# Mutating a nanobody against a DUF4440 protein

The target was a DUF4440 domain-containing protein from Burkholderiaceae.

Target sequence: MNAVAERSPALVAPDAQTLSRLRDLDAAMLALPQTEIAIDHLIHGGMYARTAHVPADQLVSGALLHRATVLVISGDVTVFTGTDAVRLTGFHILPGSAGRKQLFRTHTETHMTMVLRSDAQSVDEAEHEFTSEPELLMKSAGSVTITGEKA

Starting nanobody, numbered sequentially along the chain: QVQLVESGGGSVQAGGSLRLSCVASGDNFIFELMGWFRQAPGKEREGVAALMDGSSTKYYADSVKGRFTVSLDNAKNTVYLQMNSLKPEDTALYYCAALALRERSKSIWDIFDYWGQGTQVTVSA

Every structure and binding outcome here was computed, and none was measured.

## Trial 1

Leu99→Gly, Ser107→Ala and Phe112→Ser changed CDR3 residues that grazed target Leu25, Ala85 and Arg21, respectively. The mutations appeared to impair predicted binding severely. No reliable complex emerged, perhaps because removing two large hydrophobic side chains left the loop unsupported.

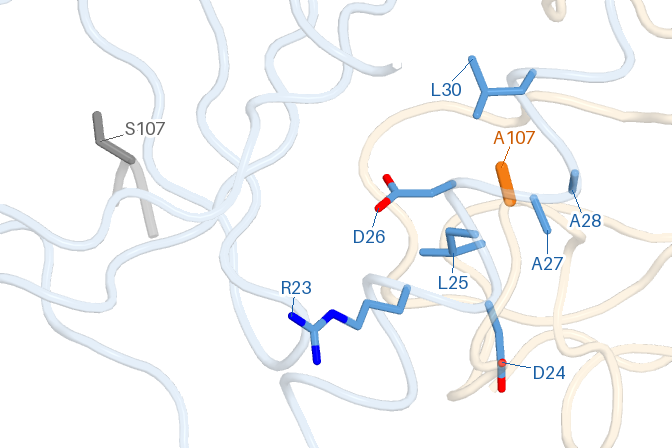
Ser107→Ala overlaid on the parent's pose near target residues Arg23 to Ala28, with the old side chain gray, the new one orange and the target blue. In every panel, a dashed line is a polar contact in that particular model; only those that persist from model to model count as bonds in the text.

## Trial 2

Asp113→Val replaced a CDR3 carboxylate that lay at the edge of target Leu25. Our model suggested that this greatly enhanced recognition of the target. The pose shifted, and valine settled against Leu25. A nonpolar group probably suited that helical leucine better than a charge, especially with target Asp24 next door. This design became the parent.

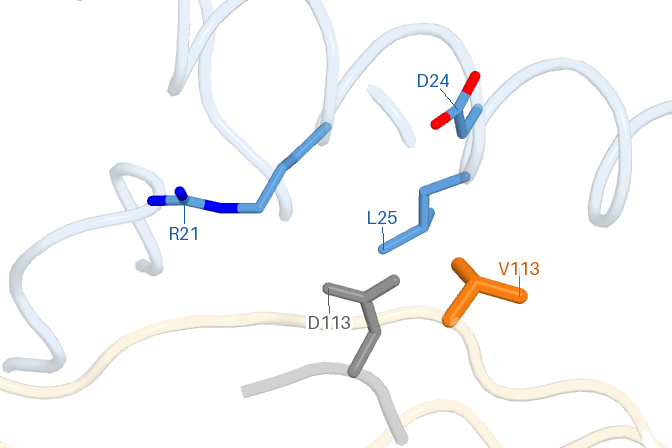
Asp113→Val beside target Arg21, Asp24 and Leu25.

## Trial 3

Glu32→Leu, Met52→Ala and Ile111→Phe altered all three CDRs. Glu32 had touched target Phe80 and formed a salt bridge with Arg105. Met52 had covered target Asp57, Gln58, Leu59 and Arg105, while Ile111 had met target Phe80 and hydrogen-bonded through the backbone to Arg21.

Modeling suggested that the binder lost much of its affinity. Its placement became uncertain, possibly because alanine left a gap at position 52 or phenylalanine crowded position 111.

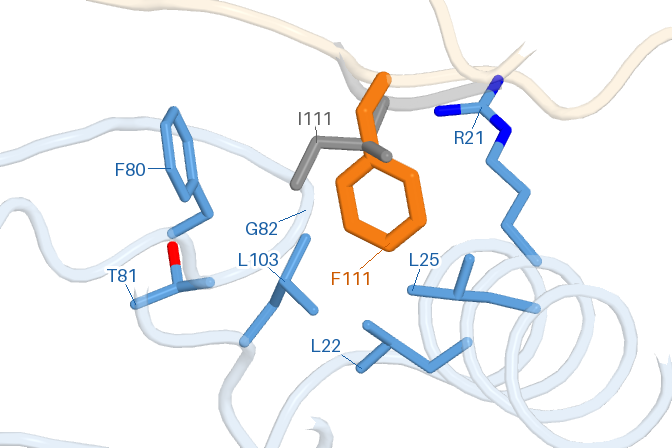
Ile111→Phe near target Arg21, Leu25 and Phe80.

## Trial 4

Tyr59→Trp, Leu99→Phe, Ser107→Ala and Phe112→Leu came together. Tyr59, in CDR2, had hydrogen-bonded to the backbone of target Asp57. The others had met target Leu25, Asp84 (faintly) and Arg21, respectively.

The predicted interface became weaker. Trp59 bonded to target Thr35 instead, Leu112 stayed on target Arg21, and Phe99 spread across target Leu25, Ala28, Met29, Leu32 and Leu59. The wider hydrophobic contact may not have repaid the loss of the tyrosine's hydrogen bond.

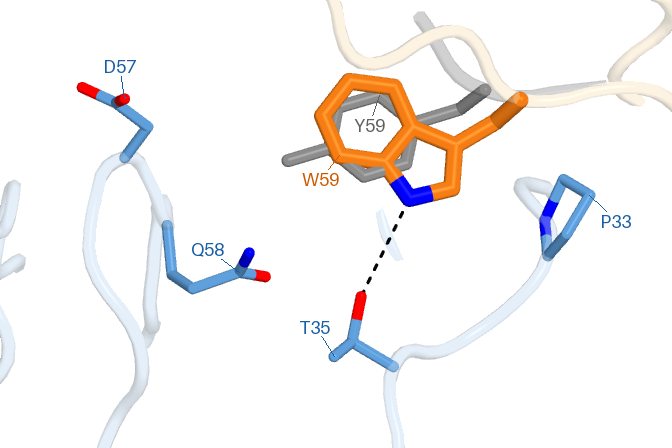
Tyr59→Trp near target Pro33, Thr35 and Asp57.

## Trial 5

Ser55→Lys, Ser107→Lys and Ile111→Gln replaced a CDR2 serine skimming target Asp57 and Arg105, a serine skimming target Asp84, and the isoleucine on target Phe80. Carrying these mutations, the binder was predicted to attach far less firmly.

In a shifted pose, Lys55 met target Asp57, Lys107 made a backbone bond with target Arg87, and Gln111 bonded along target Thr81 to Thr83. Binder Leu33 and Phe37 both left target Leu32, so the new polar contacts may have cost valuable hydrophobic packing.

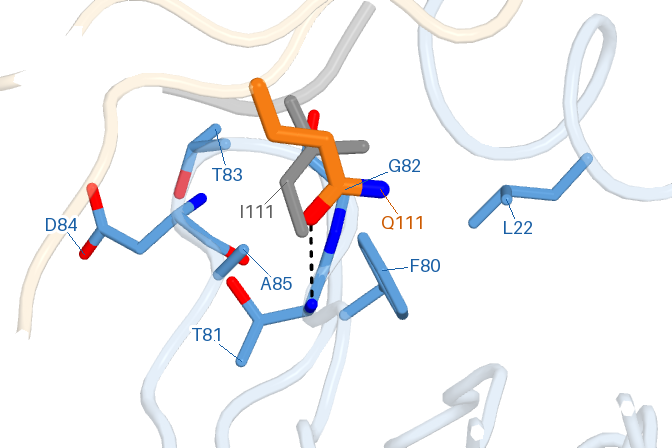
Ile111→Gln near target Phe80 to Ala85, with the parent overlaid on the new pose.

## Trial 6

Leu33→Glu, Leu99→Phe, Leu101→Met and Asp110→Glu were combined. Leu33, in CDR1, had rested on target Leu32 and Leu59, Leu99 on target Leu25, and Leu101 on target Phe80. Asp110 had formed a salt bridge with target Arg21.

The mutations appeared to impair modeled binding badly. Phe99 again reached widely and Met101 kept its contact, but Glu33 hardly met the two leucines and Glu110 lost the bridge. Putting a charge against leucines and lengthening the acid were both plausible costs.

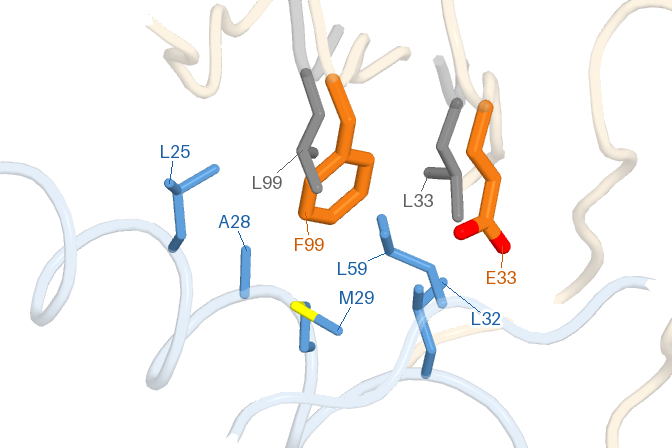
Leu99→Phe and Leu33→Glu near target Leu25, Leu32 and Leu59.

## Trial 7

Glu32→Ser, Asp53→Ser, Trp109→Phe and Val113→Thr changed four contacting residues. Glu32 and Asp53 had both engaged target Arg105, the latter through a backbone bond. Trp109 had paired its backbone with target Thr83 and Asp84 and leaned on Ala85, while Val113 had covered target Leu25.

Our model suggested that recognition was strongly hindered. No dependable pose remained, perhaps because two acids near Arg105 vanished while a hydroxyl arrived beside Leu25.

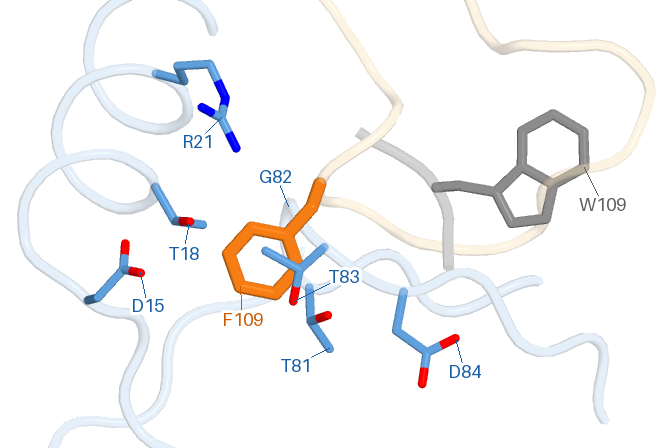
Trp109→Phe overlaid on the parent's pose near target Arg21, Thr83 and Asp84.

## Trial 8

Gly54→Lys added a side chain in CDR2, where glycine had only brushed target Arg105. Modeling suggested a large loss of affinity. Lysine also just brushed Arg105, and binder Leu33 lost target Leu32. The loop may have needed glycine's backbone freedom, or the two positive charges may have repelled each other.

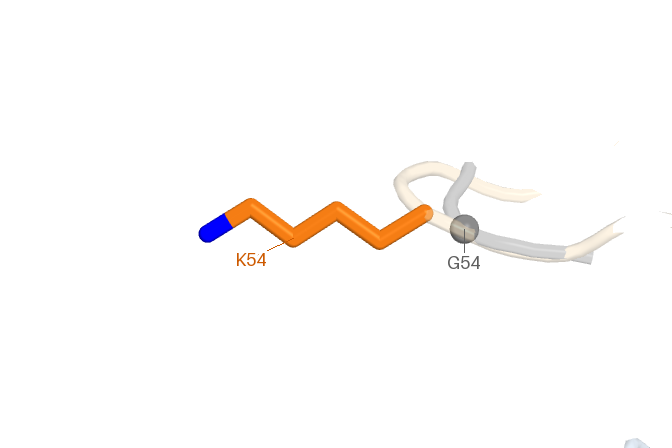
Gly54→Lys, with no target residue close enough to be drawn.

## Trial 9

Gly54→Leu, Thr57→Lys and Leu99→Ile changed residues that had skirted target Arg105, skirted target Asp57 and rested on target Leu25, respectively. The computed interface became much weaker.

Leu54 found no steady partner and Lys57 remained peripheral, although Ile99 kept its contact and binder Asp53 gained a salt bridge with target Arg105. A second setback at position 54, now without a charge, pointed toward a need for glycine, though the other mutations clouded that inference.

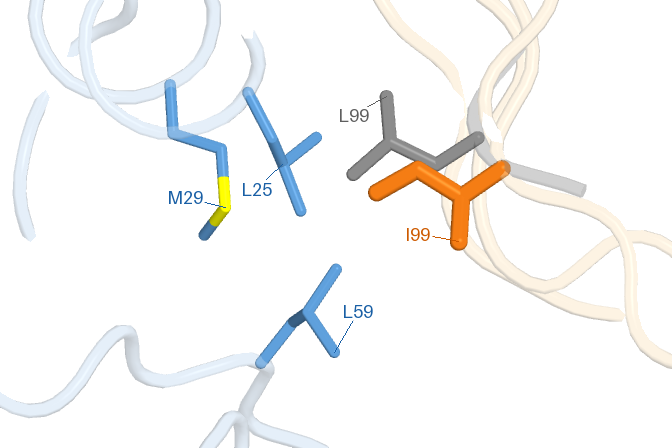
Leu99→Ile near target Leu25, Met29 and Leu59.

## Trial 10

Leu99→Tyr, Ser107→Leu and Ile111→Phe enlarged CDR3 residues that had lain on target Leu25, near Asp84 and on Phe80, respectively. The binder was predicted to attach much less firmly.

The pose moved, both new rings reached target Leu103, and Leu107 made only glancing contacts. Position 111 lost its backbone bond to target Arg21, suggesting that the added bulk displaced the loop.

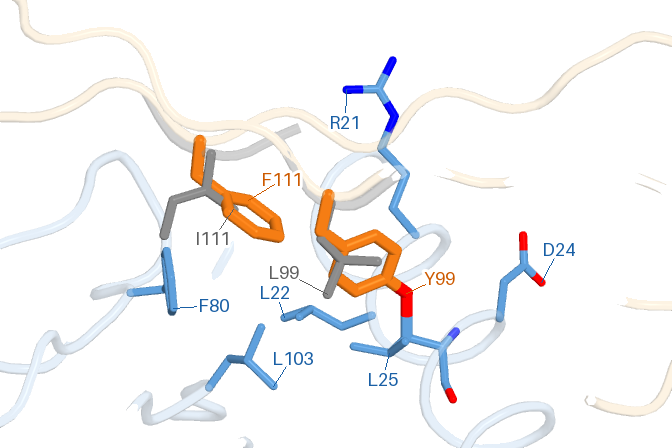
Ile111→Phe and Leu99→Tyr near target Leu25, Phe80 and Leu103, with the parent overlaid on the new pose.

## Trial 11

Glu32→Asp, Met52→Glu, Ile108→Ser and Asp110→Gln were made together. Glu32 and Asp110 had formed salt bridges with target Arg105 and Arg21, Met52 had spanned target Asp57 to Leu59, and Ile108 had touched target Thr83.

The mutations appeared to impair predicted binding heavily, and the complex could not be placed with confidence. An acid facing target Asp57 and the neutralization of position 110 were likely liabilities.

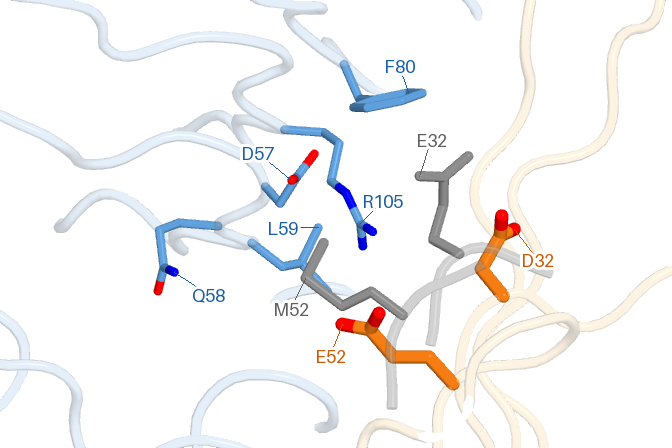
Met52→Glu and Glu32→Asp near target Asp57, Leu59 and Arg105.

## Trial 12

Met52→Leu changed only the residue lying across target Asp57, Gln58, Leu59 and Arg105. Our model suggested that this markedly hindered recognition. Leucine kept just Leu59 and Arg105, the pose shifted, and binder Leu33 left target Leu32. In this parent, the shorter, branched side chain apparently fitted less well than flexible methionine.

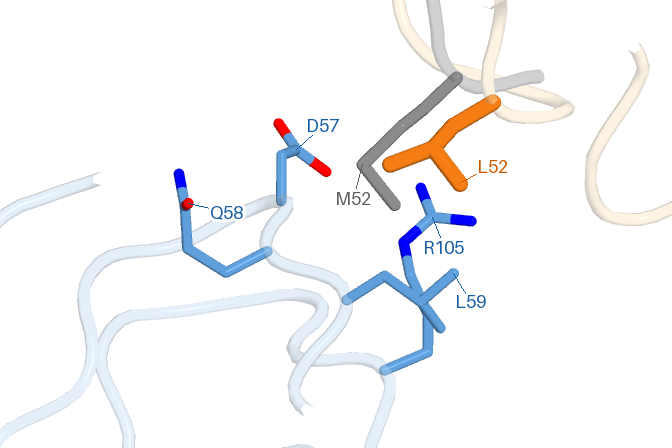
Met52→Leu beside target Asp57, Gln58, Leu59 and Arg105.

## Trial 13

Met52→Leu was joined by Ser55→Arg and Ser107→Asn, at serines on the fringes of target Asp57 and Asp84, respectively. Modeling suggested that affinity fell steeply.

Leu52 kept all of methionine's partners, but Arg55 found none and Asn107 stayed marginal. The pose shifted, giving binder Arg104 a salt bridge with target Asp84. That seemingly could not offset binder Leu33 leaving target Leu32 and binder Tyr59 losing its hydrogen bond.

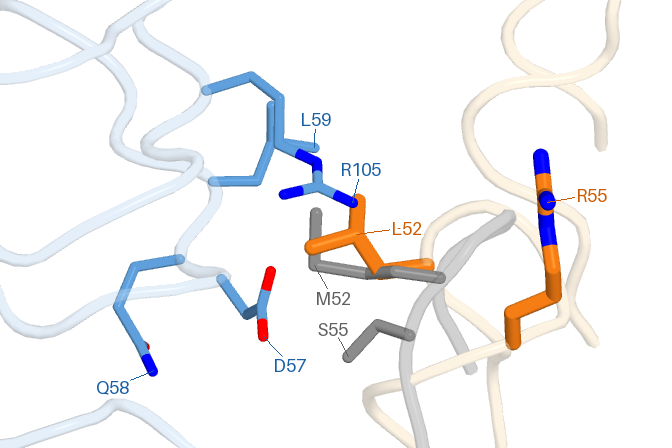
Met52→Leu and Ser55→Arg near target Asp57, Leu59 and Arg105.

## Trial 14

Glu32→Leu, Met52→Leu, Ile108→Phe and Trp109→Val were combined. Glu32 had supplied the salt bridge to target Arg105, beside Met52's contacts. Ile108 and Trp109 had lined target Thr83 to Ala85.

The predicted interface became stronger, and this design became the parent. Binder Leu32 traded the bridge for contact with target Leu59 while staying on Phe80, and Leu52 met target Asp57, Leu59 and Arg105. Phe108 touched target Asp84 and Val109 kept the backbone bonds, though binder Ile111 left target Phe80.

The two leucines may have complemented each other around target Leu59, which would explain why Leu52 was now tolerated. No variant tested that pair alone.

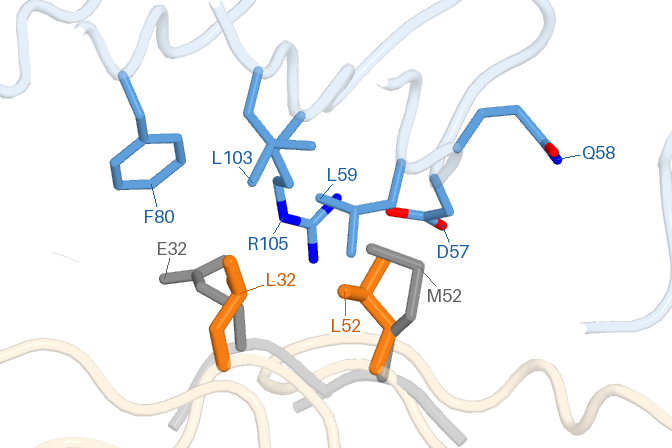
Met52→Leu and Glu32→Leu near target Leu59, Phe80 and Arg105.

## Trial 15

Leu99→Ile, Phe108→Ser and Val113→Ile changed residues resting on target Leu25, on Asp84, and on Asp24 and Leu25, respectively. The binder was expected to attach more firmly, and this design became the parent.

Both isoleucines kept their predecessors' partners, Ser108 only grazed target Thr83 and Asp84, and binder Ile111 regained target Phe80. A snugger fit around target Leu25 was plausible, but no single mutation could be credited.

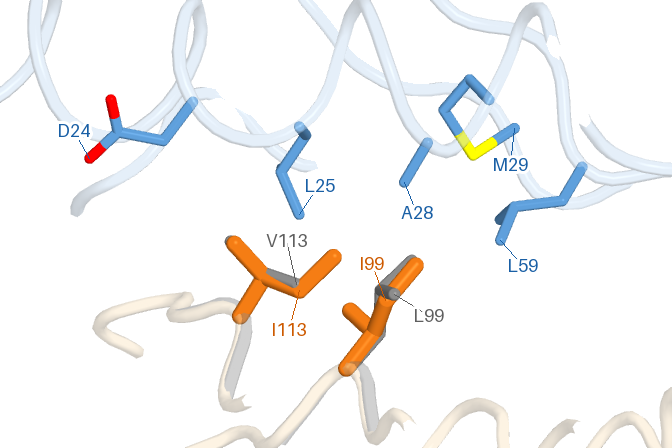
Val113→Ile and Leu99→Ile near target Asp24, Leu25 and Ala28.

## Trial 16

Ile111→Glu replaced a residue that touched target Leu25, Phe80 and Gly82 and made a backbone bond to Arg21. The mutation appeared to impair computed binding.

Glutamate formed a salt bridge with target Arg21 but sat near the like charge of Asp24. The pose shifted, and binder Leu32 and Leu52 left target Phe80 and Leu59, respectively. The bridge was probably a poor exchange for hydrophobic packing.

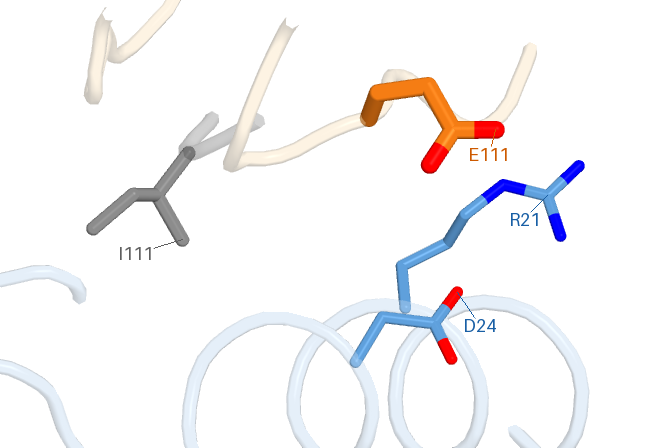
Ile111→Glu near target Arg21 and Asp24, with the parent overlaid on the new pose.

## Trial 17

Glu103→Tyr, Ser107→Thr, Ser108→Ile and Ile113→Val all fell in CDR3. Glu103 had no steady partner, Ser107 had a backbone bond with target Ala85, Ser108 lay near target Thr83 and Asp84, and Ile113 covered target Asp24 and Leu25.

Our model suggested that recognition was hindered. Tyr103 found no partner and Val113 kept its contacts. Thr107 lost the backbone bond, and binder Arg104 and Val109 lost target Thr83 and Ala85, respectively. Adjacent β-branched residues at 107 and 108 may have disturbed the loop.

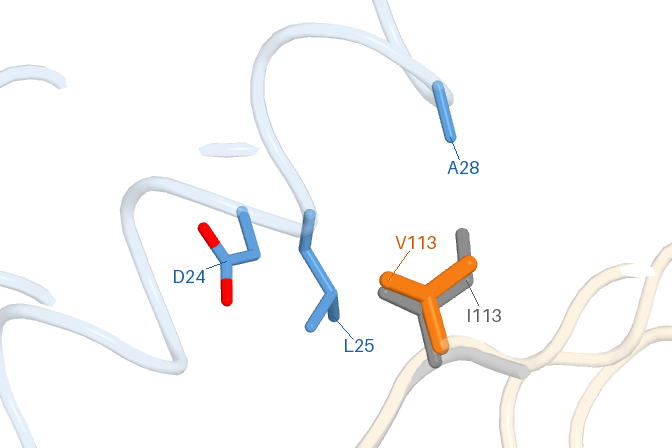
Ile113→Val beside target Asp24, Leu25 and Ala28.

## Trial 18

Ala50→Phe, Leu52→Ser, Ser55→Asn and Asp110→Tyr came together. Ala50 had grazed target Leu32, Leu52 had covered target Asp57, Leu59 and Arg105, Ser55 had hydrogen-bonded to target Asp57, and Asp110 had paired with target Arg21.

Modeling suggested that the binder lost a great deal of affinity. Phe50 reached target Leu32, Ser52 bonded to target Asp57, and Asn55 merely touched it. Tyr110 lay against target Arg21 and Thr83 without a salt bridge. Losing that bridge, along with the cover that binder Leu32 and Leu52 gave target Leu59, probably outweighed the additions.

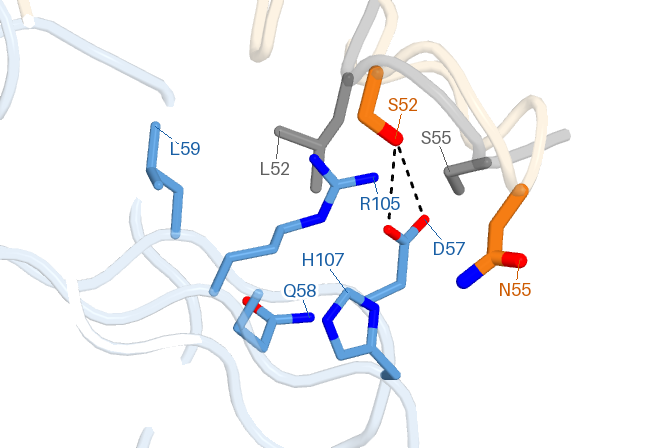
Leu52→Ser and Ser55→Asn near target Asp57, Leu59 and Arg105.

## What the predictions favor

The best design came from trial 15 and was predicted to bind far better than the start, with a confidently modeled interface. It carried Glu32→Leu, Met52→Leu, Leu99→Ile, Ile108→Ser, Trp109→Val and Asp113→Ile.

Final sequence: QVQLVESGGGSVQAGGSLRLSCVASGDNFIFLLMGWFRQAPGKEREGVAALLDGSSTKYYADSVKGRFTVSLDNAKNTVYLQMNSLKPEDTALYYCAAIALRERSKSSVDIFIYWGQGTQVTVSA

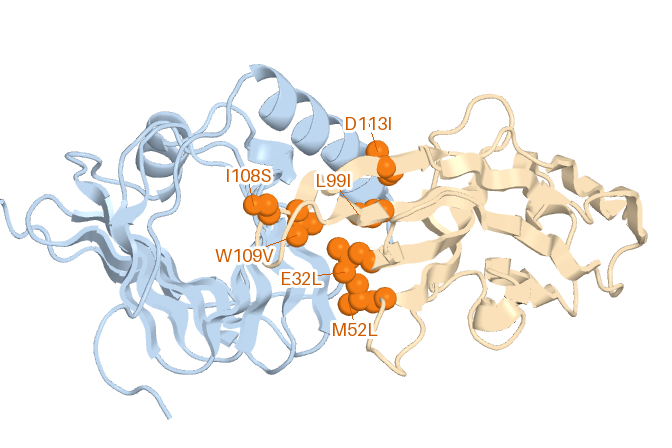
The final complex, with the target pale blue, the binder pale orange and the side chains that differ from the start as orange spheres.

The predictions favored aliphatic side chains over the target's hydrophobic surface. Binder Ile99, Ile111 and Ile113 surrounded target Leu25, and replacing the acid at 113 gave the only isolated gain. Binder positions 32, 33 and 52 covered target Leu59, while 32, 101 and 111 covered target Phe80. Binder Leu33 and framework Phe37 held target Leu32. Leucine at 52 was favored only in designs that also had leucine at 32.

Polar contacts framed this surface. Binder Asp110 paired with target Arg21, Ser55 and Tyr59 bonded to target Asp57, and Asp53 made a backbone bond to target Arg105. Binder positions 107 and 109 paired with the backbone of target Thr83 to Ala85, which required no large side chain.

The predictions argued against replacing binder Gly54 or placing an acid at 111. Less certainly, because these mutations came in groups, they disfavored aromatics at 99 or 111, a charge at 33, small or acidic residues at 52, and any replacement of Asp110.